The target, a TY-Chap N-terminal domain-containing protein from Nocardia (possibly just one domain of it): MTDWDRFEAGLAEELAMLPAGALVTIDTKAPDTEPGFAQFAQFEGKVLAELGAYADLDRDVGLNAPGAPLVLATGWHPPDQSDRDNWWVELPWPITSAIYRELAAMVVIGLRDAFHVSGPARLVYRAWNSKAGNRPFDLPLLGIEKL

The starting design, a 75-residue minibinder: DLEEIEERYERAIERFQEVATTEDDQMTFLRLSREFNFFRRLRASASSEGRKELARRLLERIREKYRDVFERFAR

Modelled complex:
Amino acid sequence: MTDWDRFEAGLAEELAMLPAGALVTIDTKAPDTEPGFAQFAQFEGKVLAELGAYADLDRDVGLNAPGAPLVLATGWHPPDQSDRDNWWVELPWPITSAIYRELAAMVVIGLRDAFHVSGPARLVYRAWNSKAGNRPFDLPLLGIEKL
Amino acid sequence: DLEEIEERYERAIERFQEVATTEDDQMTFLRLSREFNFFRRLRASASSEGRKELARRLLERIREKYRDVFERFAR
């Protein structure tokens, strides 16, 4: 089992347990040189996931970015250029464990294969709950540093 | 200086978070918070003039992209 396989499994499990109001960011430690991020919002009836990169601060990252054909083929919707440079999916909530595993796989393909993040050890996360006083909380199964 | 501007923007972002109750505002906060946190990490680790300039450009991009938030809360 690779480090990415372990991260993928942990991400699927953590996403499945998020309470309503949870907001999560996963970002590289040095996004100016090793770009890539994923982020999630758990709402009452849906989950919104976003994926993106910072490969060049002066460059649009949408359909013209490196890796865009792979991200699109993975199932991500392309960014709206007026609203910025994040790929996105929106899923009804609740969903099955199989769909959470698929979402986690889509995130890993984006980070590892489209944006070339060299390993999950390069990632940090933040998590907080907007319905619980914006208090931060832990996602230990991610197995990465909390910021 | 950059550190003083950072503190002012951090306070504005915190004020925005306190009132960000709609899904749209929560998504705006999520995106802004991540970009600003990247700026802070870049500024804190900047040892060259090139990286300091990159941090300045990133902060200006954040200001422009999220102008409505900073106009409302940066006072």

The site is a face of target strands, including L23, T25, D27, Q39, F43, L48 and W128, bordered by loops carrying D32, Y54, L57 and N134. The binder lays helix 2 across the strands, while helices 1 and 3 reach the loops.

Structures and outcomes here are computed rather than measured, so every verdict on binding is a prediction. Each design is made from, and compared with, the best one so far: the incumbent. Mutations are always in the binder.

## Design 1: R41E

After R41E, predicted affinity is much lower. In helix 2, R41 forms a salt bridge with target D27, hydrogen-bonds to the T28 backbone and rests against L147. Glutamate trades all of this for a contact with target P31. Putting a negative charge near D27 probably adds repulsion to the loss.

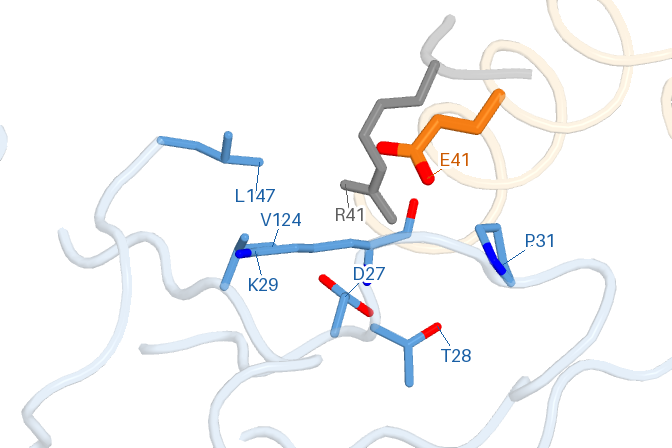
R41E near target D27, T28, P31 and L147, with the old side chain in gray, the new one in orange and target residues in blue. Dashes in these pictures mark polar contacts in a single prediction; the description keeps to bonds found in a majority of the models.

## Design 2: R57A

With R57A modeled, the complex is destabilized. This helix 3 arginine only grazes target D58, and alanine only grazes target L57. Binder F38 also loses its contact with target D32. Such small changes hardly explain the drop, though arginine may offer some longer-range attraction to the acidic loop.

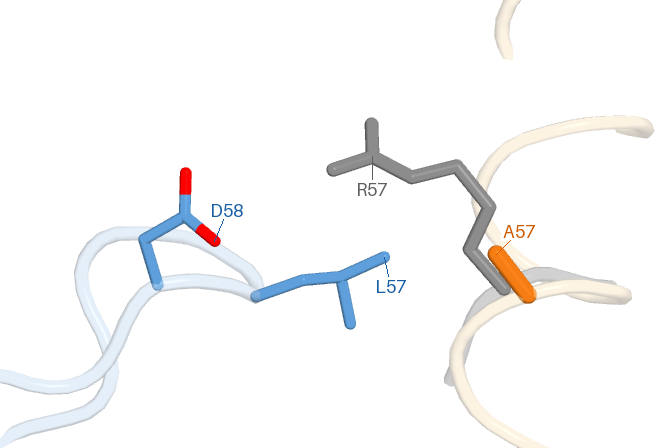
R57A beside target L57 and D58.

## Design 3: E23F and R61Y

Predicted binding deteriorates sharply with E23F and R61Y. In helix 2, E23 lies against target F43 and pairs with K46. Phenylalanine keeps F43 and adds L48, but cannot form the salt bridge. Position 61, in helix 3, swaps a faint contact with target L57 for one with D85. Binder Q26 also loses its hydrogen bond to target S130. The broken salt bridge is a suspect, but this pair cannot settle the blame.

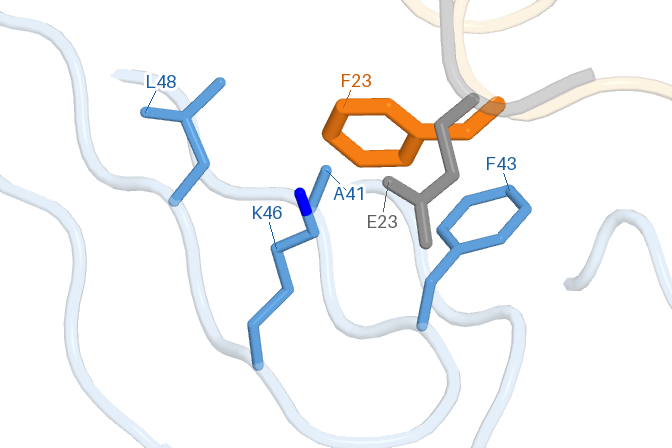
E23F among target A41, F43, K46 and L48.

## Design 4: M27F and K65L

The predicted effect of M27F with K65L is a large reduction in binding. M27, in helix 2, nestles against target F43 and L48, whereas the more rigid phenylalanine leaves F43 for A41, L48 and E50. In helix 3, leucine gives up K65's salt bridge with target D85. Either change could be costly.

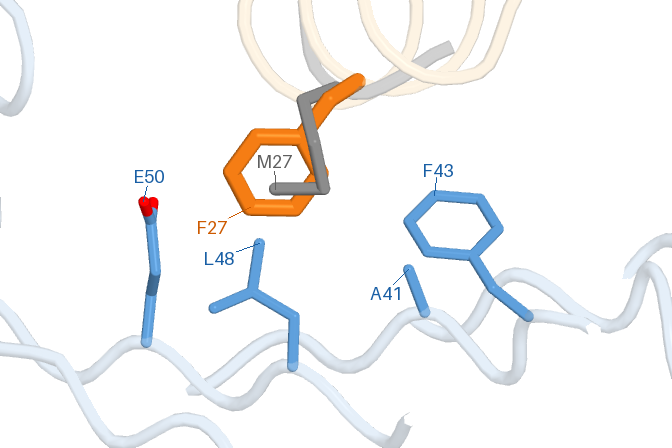
M27F with target A41, F43, L48 and E50.

## Design 5: Q17R and F29D

When Q17R and F29D are introduced, predicted binding improves. In helix 1, Q17 contacts only target N134. Arginine keeps that contact, adds a backbone hydrogen bond to it and reaches W128. In helix 2, aspartate touches target W128 as F29 did and also hydrogen-bonds to it.

Tryptophan offers both a flat face for packing and an NH for hydrogen bonding, which may be why this polar pair suits it. Neither mutation can claim the credit alone, and both pass into the new incumbent.

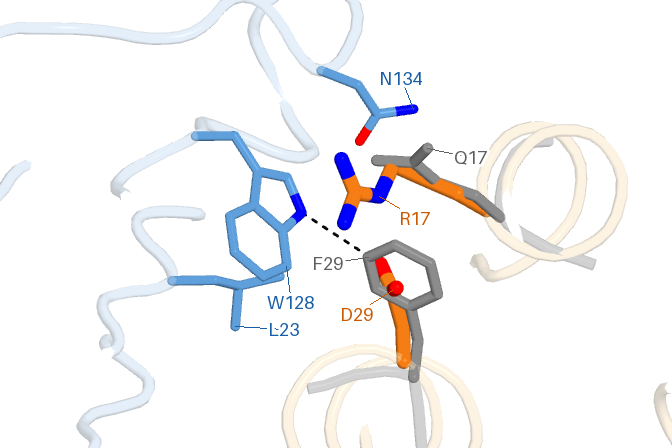
Q17R and F29D around target L23, W128 and N134.

## Design 6: R61Y

With R61Y applied alone, binding should stay about the same. Arginine's packing against target L57 gives way to a tyrosine hydrogen bond with D85, apparently an even trade. This points toward E23F as the problem in design 3, although the background has since changed. The incumbent stays.

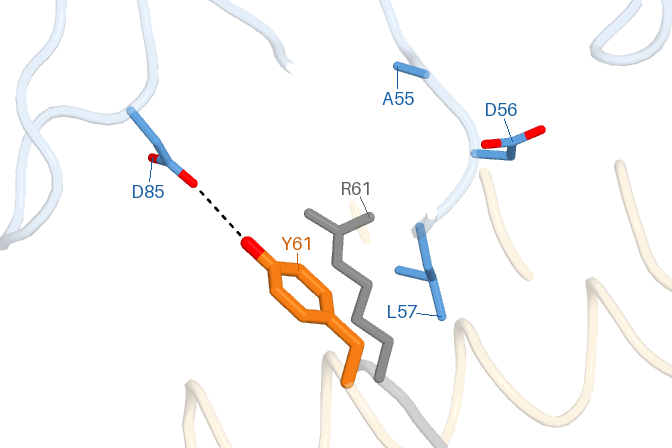
R61Y near target D56, L57 and D85.

## Design 7: L30Y

After L30Y, predicted affinity is essentially unchanged. In the middle of helix 2, leucine sits on target L23, T25 and Q39. Tyrosine leaves T25 but spreads to F40, A41, E50 and W128, with a hydrogen bond to E50 and a backbone one to Q39. Binder D29 meanwhile stops packing against target W128. There seems to be room for a ring, but the extra contacts bring no net gain, and L30 stays.

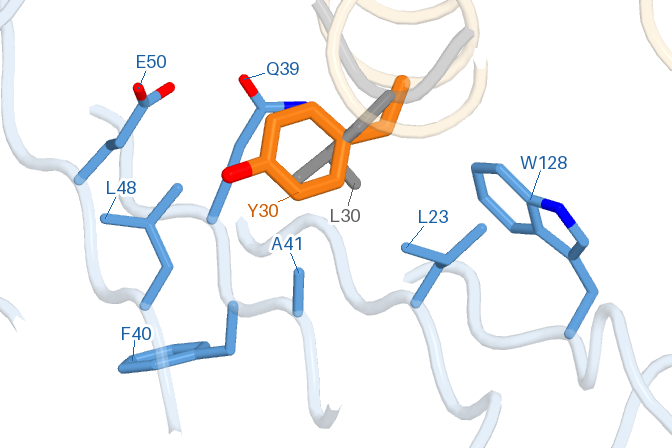
L30Y among target L23, Q39, F40, A41, E50 and W128.

## Design 8: R17W and R57V

Modeling R17W with R57V strongly destabilizes the complex. Tryptophan keeps the contacts with target N134 but loses W128. In the incumbent, binder R57 packs against target L57 and forms a salt bridge with D58, and valine holds neither. The loss at 57 echoes design 2, though R17W may contribute too.

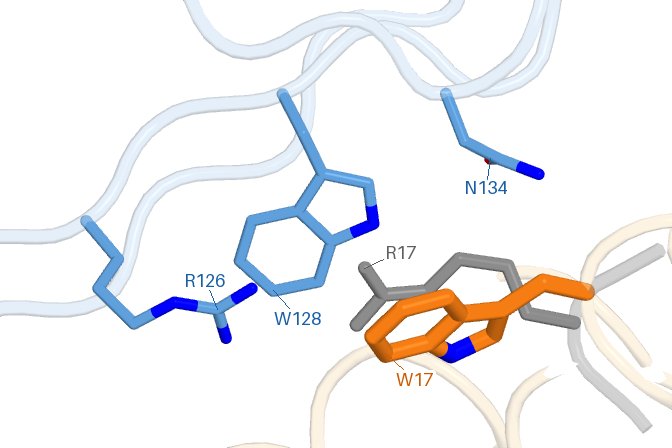
R17W beside target R126, W128 and N134.

## Design 9: E18D

Predicted binding remains comparable after E18D. Both acids merely brush target N134 from helix 1, so shortening the side chain while keeping its charge changes little. The mutation is not kept.

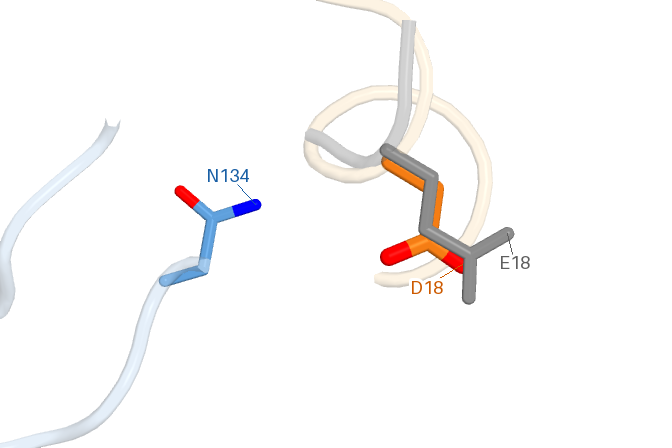
E18D near target N134.

## Design 10: E23W and L54N

The computed effect of E23W with L54N is a steep loss of binding. Tryptophan covers target A41, F43, K46 and L48, but forfeits the salt bridge to K46. In helix 3, both leucine and asparagine only skim the target's L57 loop. As in design 3, an aromatic at 23 accompanies a large drop, suggesting that charge matters more here than coverage, though neither aromatic is tested alone.

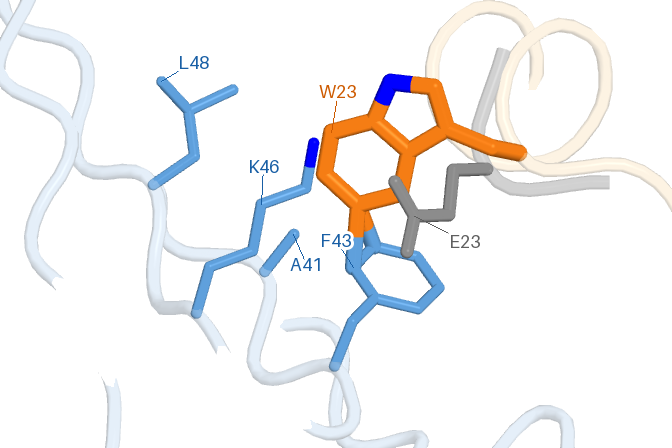
E23W against target A41, F43, K46 and L48.

## Design 11: N37S

When N37S is introduced, predicted binding improves. This helix 2 asparagine presses against target R126, while the smaller serine lets go of it and just grazes L147. Elsewhere, binder S33 gains contact with target W128, and binder R31 with target R84. Removing bulk may let the helix settle better, though the contacts do not prove it. N37S joins the incumbent.

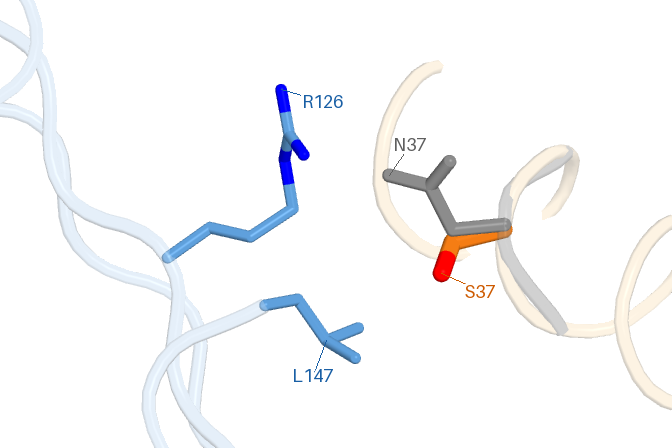
N37S with target R126 and L147.

## Design 12: L30K and L54F

With L30K and L54F applied, binding should weaken. The binder shifts on the target. Position 30 leaves target L23, T25 and Q39, and its lysine instead meets Y54 and forms a salt bridge with D58. Binder F54 moves onto the patch around target L23, A41 and F43, and binder E23 loses its pairing with target K46. A charge may fit poorly in leucine's old seat, or the new phenylalanine may favor another arrangement.

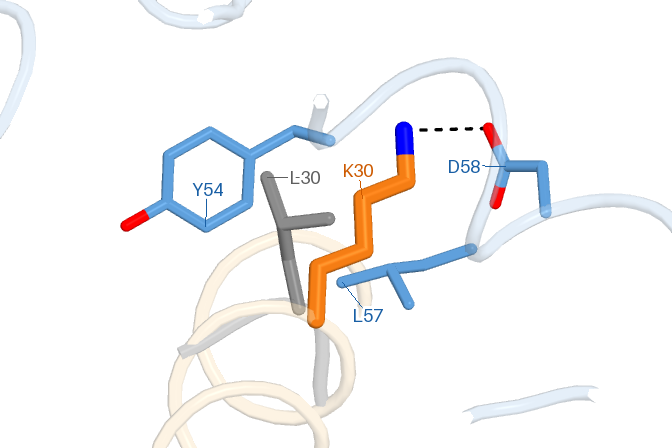
L30K with target Y54, L57 and D58, with the old binder laid onto the new pose.

## Design 13: F38R and A74L

After F38R and A74L, predicted affinity is about the same. F38, in helix 2, touches target P31 and Y54, and arginine retains Y54, so a ring appears optional here. Binder position 74, in the tail, makes no lasting target contact either way. Neither mutation is kept.

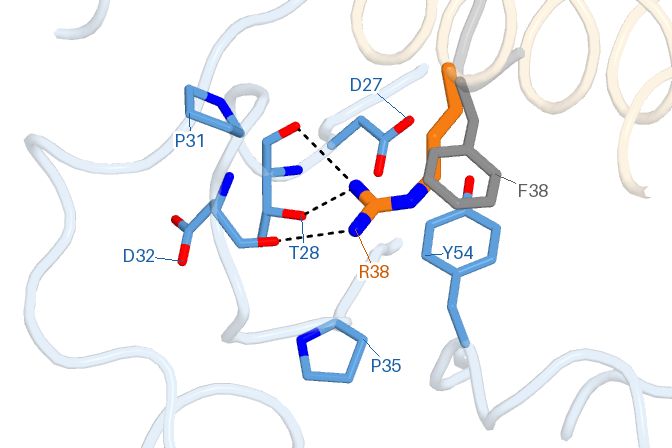
F38R near target P31, D32 and Y54.

## Design 14: Q26L

With Q26L modeled, the complex is largely unaffected. This helix 2 glutamine hydrogen-bonds to target S130. Leucine still touches S130 and adds packing against F43, which plausibly offsets the missing bond. The incumbent keeps Q26.

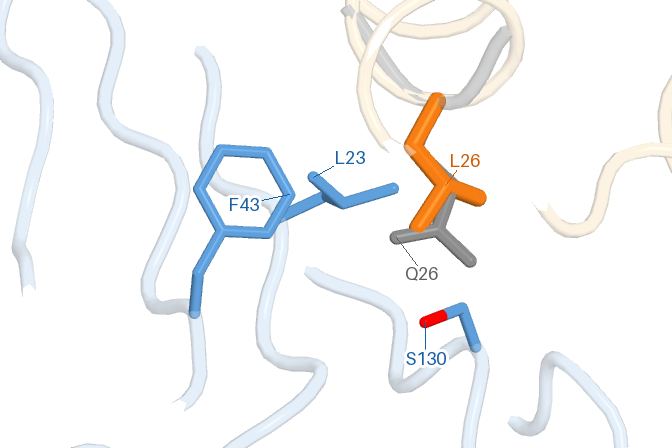
Q26L among target L23, F43 and S130.

## Design 15: R17D and R34V

Predicted binding deteriorates greatly with R17D and R34V, and the binder adopts a different pose. R34, in helix 2, lies along target T25, D27, F37 and Y54 and hydrogen-bonds to Q39 and Y54. Short, nonpolar valine touches only Q39. Aspartate at 17 loses the hold on target W128 and only brushes S130 and N134. Two well-connected arginines go at once, so their shares of the loss are unknown.

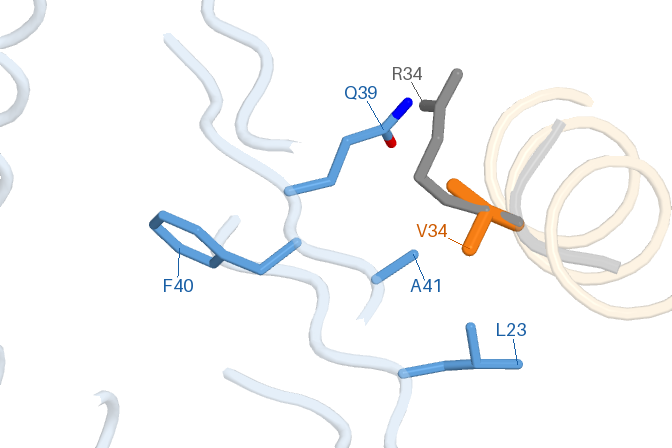
R34V near target L23, Q39, F40 and A41, with the old binder laid onto the new pose.

## Design 16: Y9D and L42V

The predicted effect of Y9D with L42V is neutral. Binder position 9, in helix 1, has no steady contact with the target. At 42, in helix 2, leucine touches target D32 and valine touches P31 instead. Binder R51 loses its salt bridge to target D32, hinting that this edge is forgiving. The incumbent stands.

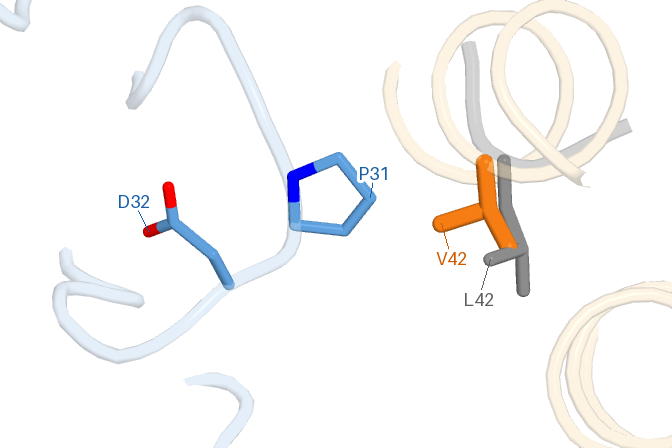
L42V beside target P31 and D32.

## Design 17: M27I

When M27I is introduced, predicted binding holds steady. Isoleucine contacts target F43 and L48 just as methionine does, so either aliphatic side chain seems to serve this hydrophobic patch. M27 stays.

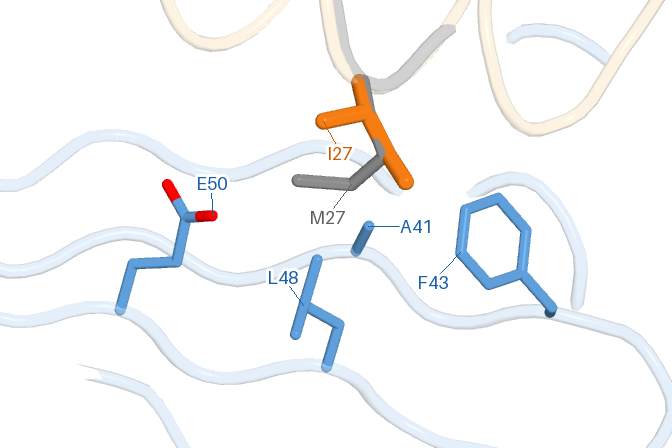
M27I with target A41, F43, L48 and E50.

## The best design

Design 11, carrying Q17R, F29D and N37S, is the best overall. It is predicted to bind far better than the start, with a confidently modeled interface.

Its sequence: DLEEIEERYERAIERFREVATTEDDQMTDLRLSREFSFFRRLRASASSEGRKELARRLLERIREKYRDVFERFAR

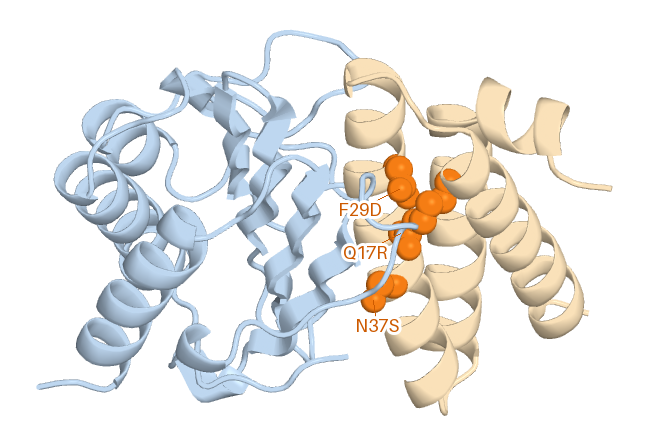
The final complex, with the target in pale blue, the binder in pale orange and the side chains that differ from the start as orange spheres.

## What this target wants

The predictions favor a binder whose helix 2 combines a hydrophobic center with well-placed charges. The center is an aliphatic residue at 27 against target F43 and L48, and leucine or tyrosine at 30 over target L23 and Q39. Around it, the clearest preference is arginine at 41 for target D27. Mutations made in pairs also suggest keeping E23 for target K46, R34 for target Q39 and Y54, and perhaps K65 for target D85.

The models also favor R17 together with D29 around target W128, a small serine at 37, and arginine at 57 near target D58. Binder positions 18, 26, 38, 42 and 61 tolerate the substitutions tried.

Avoid an acid at 41 and short nonpolar residues at 57, and be wary of aromatics at 23 or 27 and lysine at 30. In these predictions, touching more of the target is no guarantee of better binding, especially when it costs a salt bridge.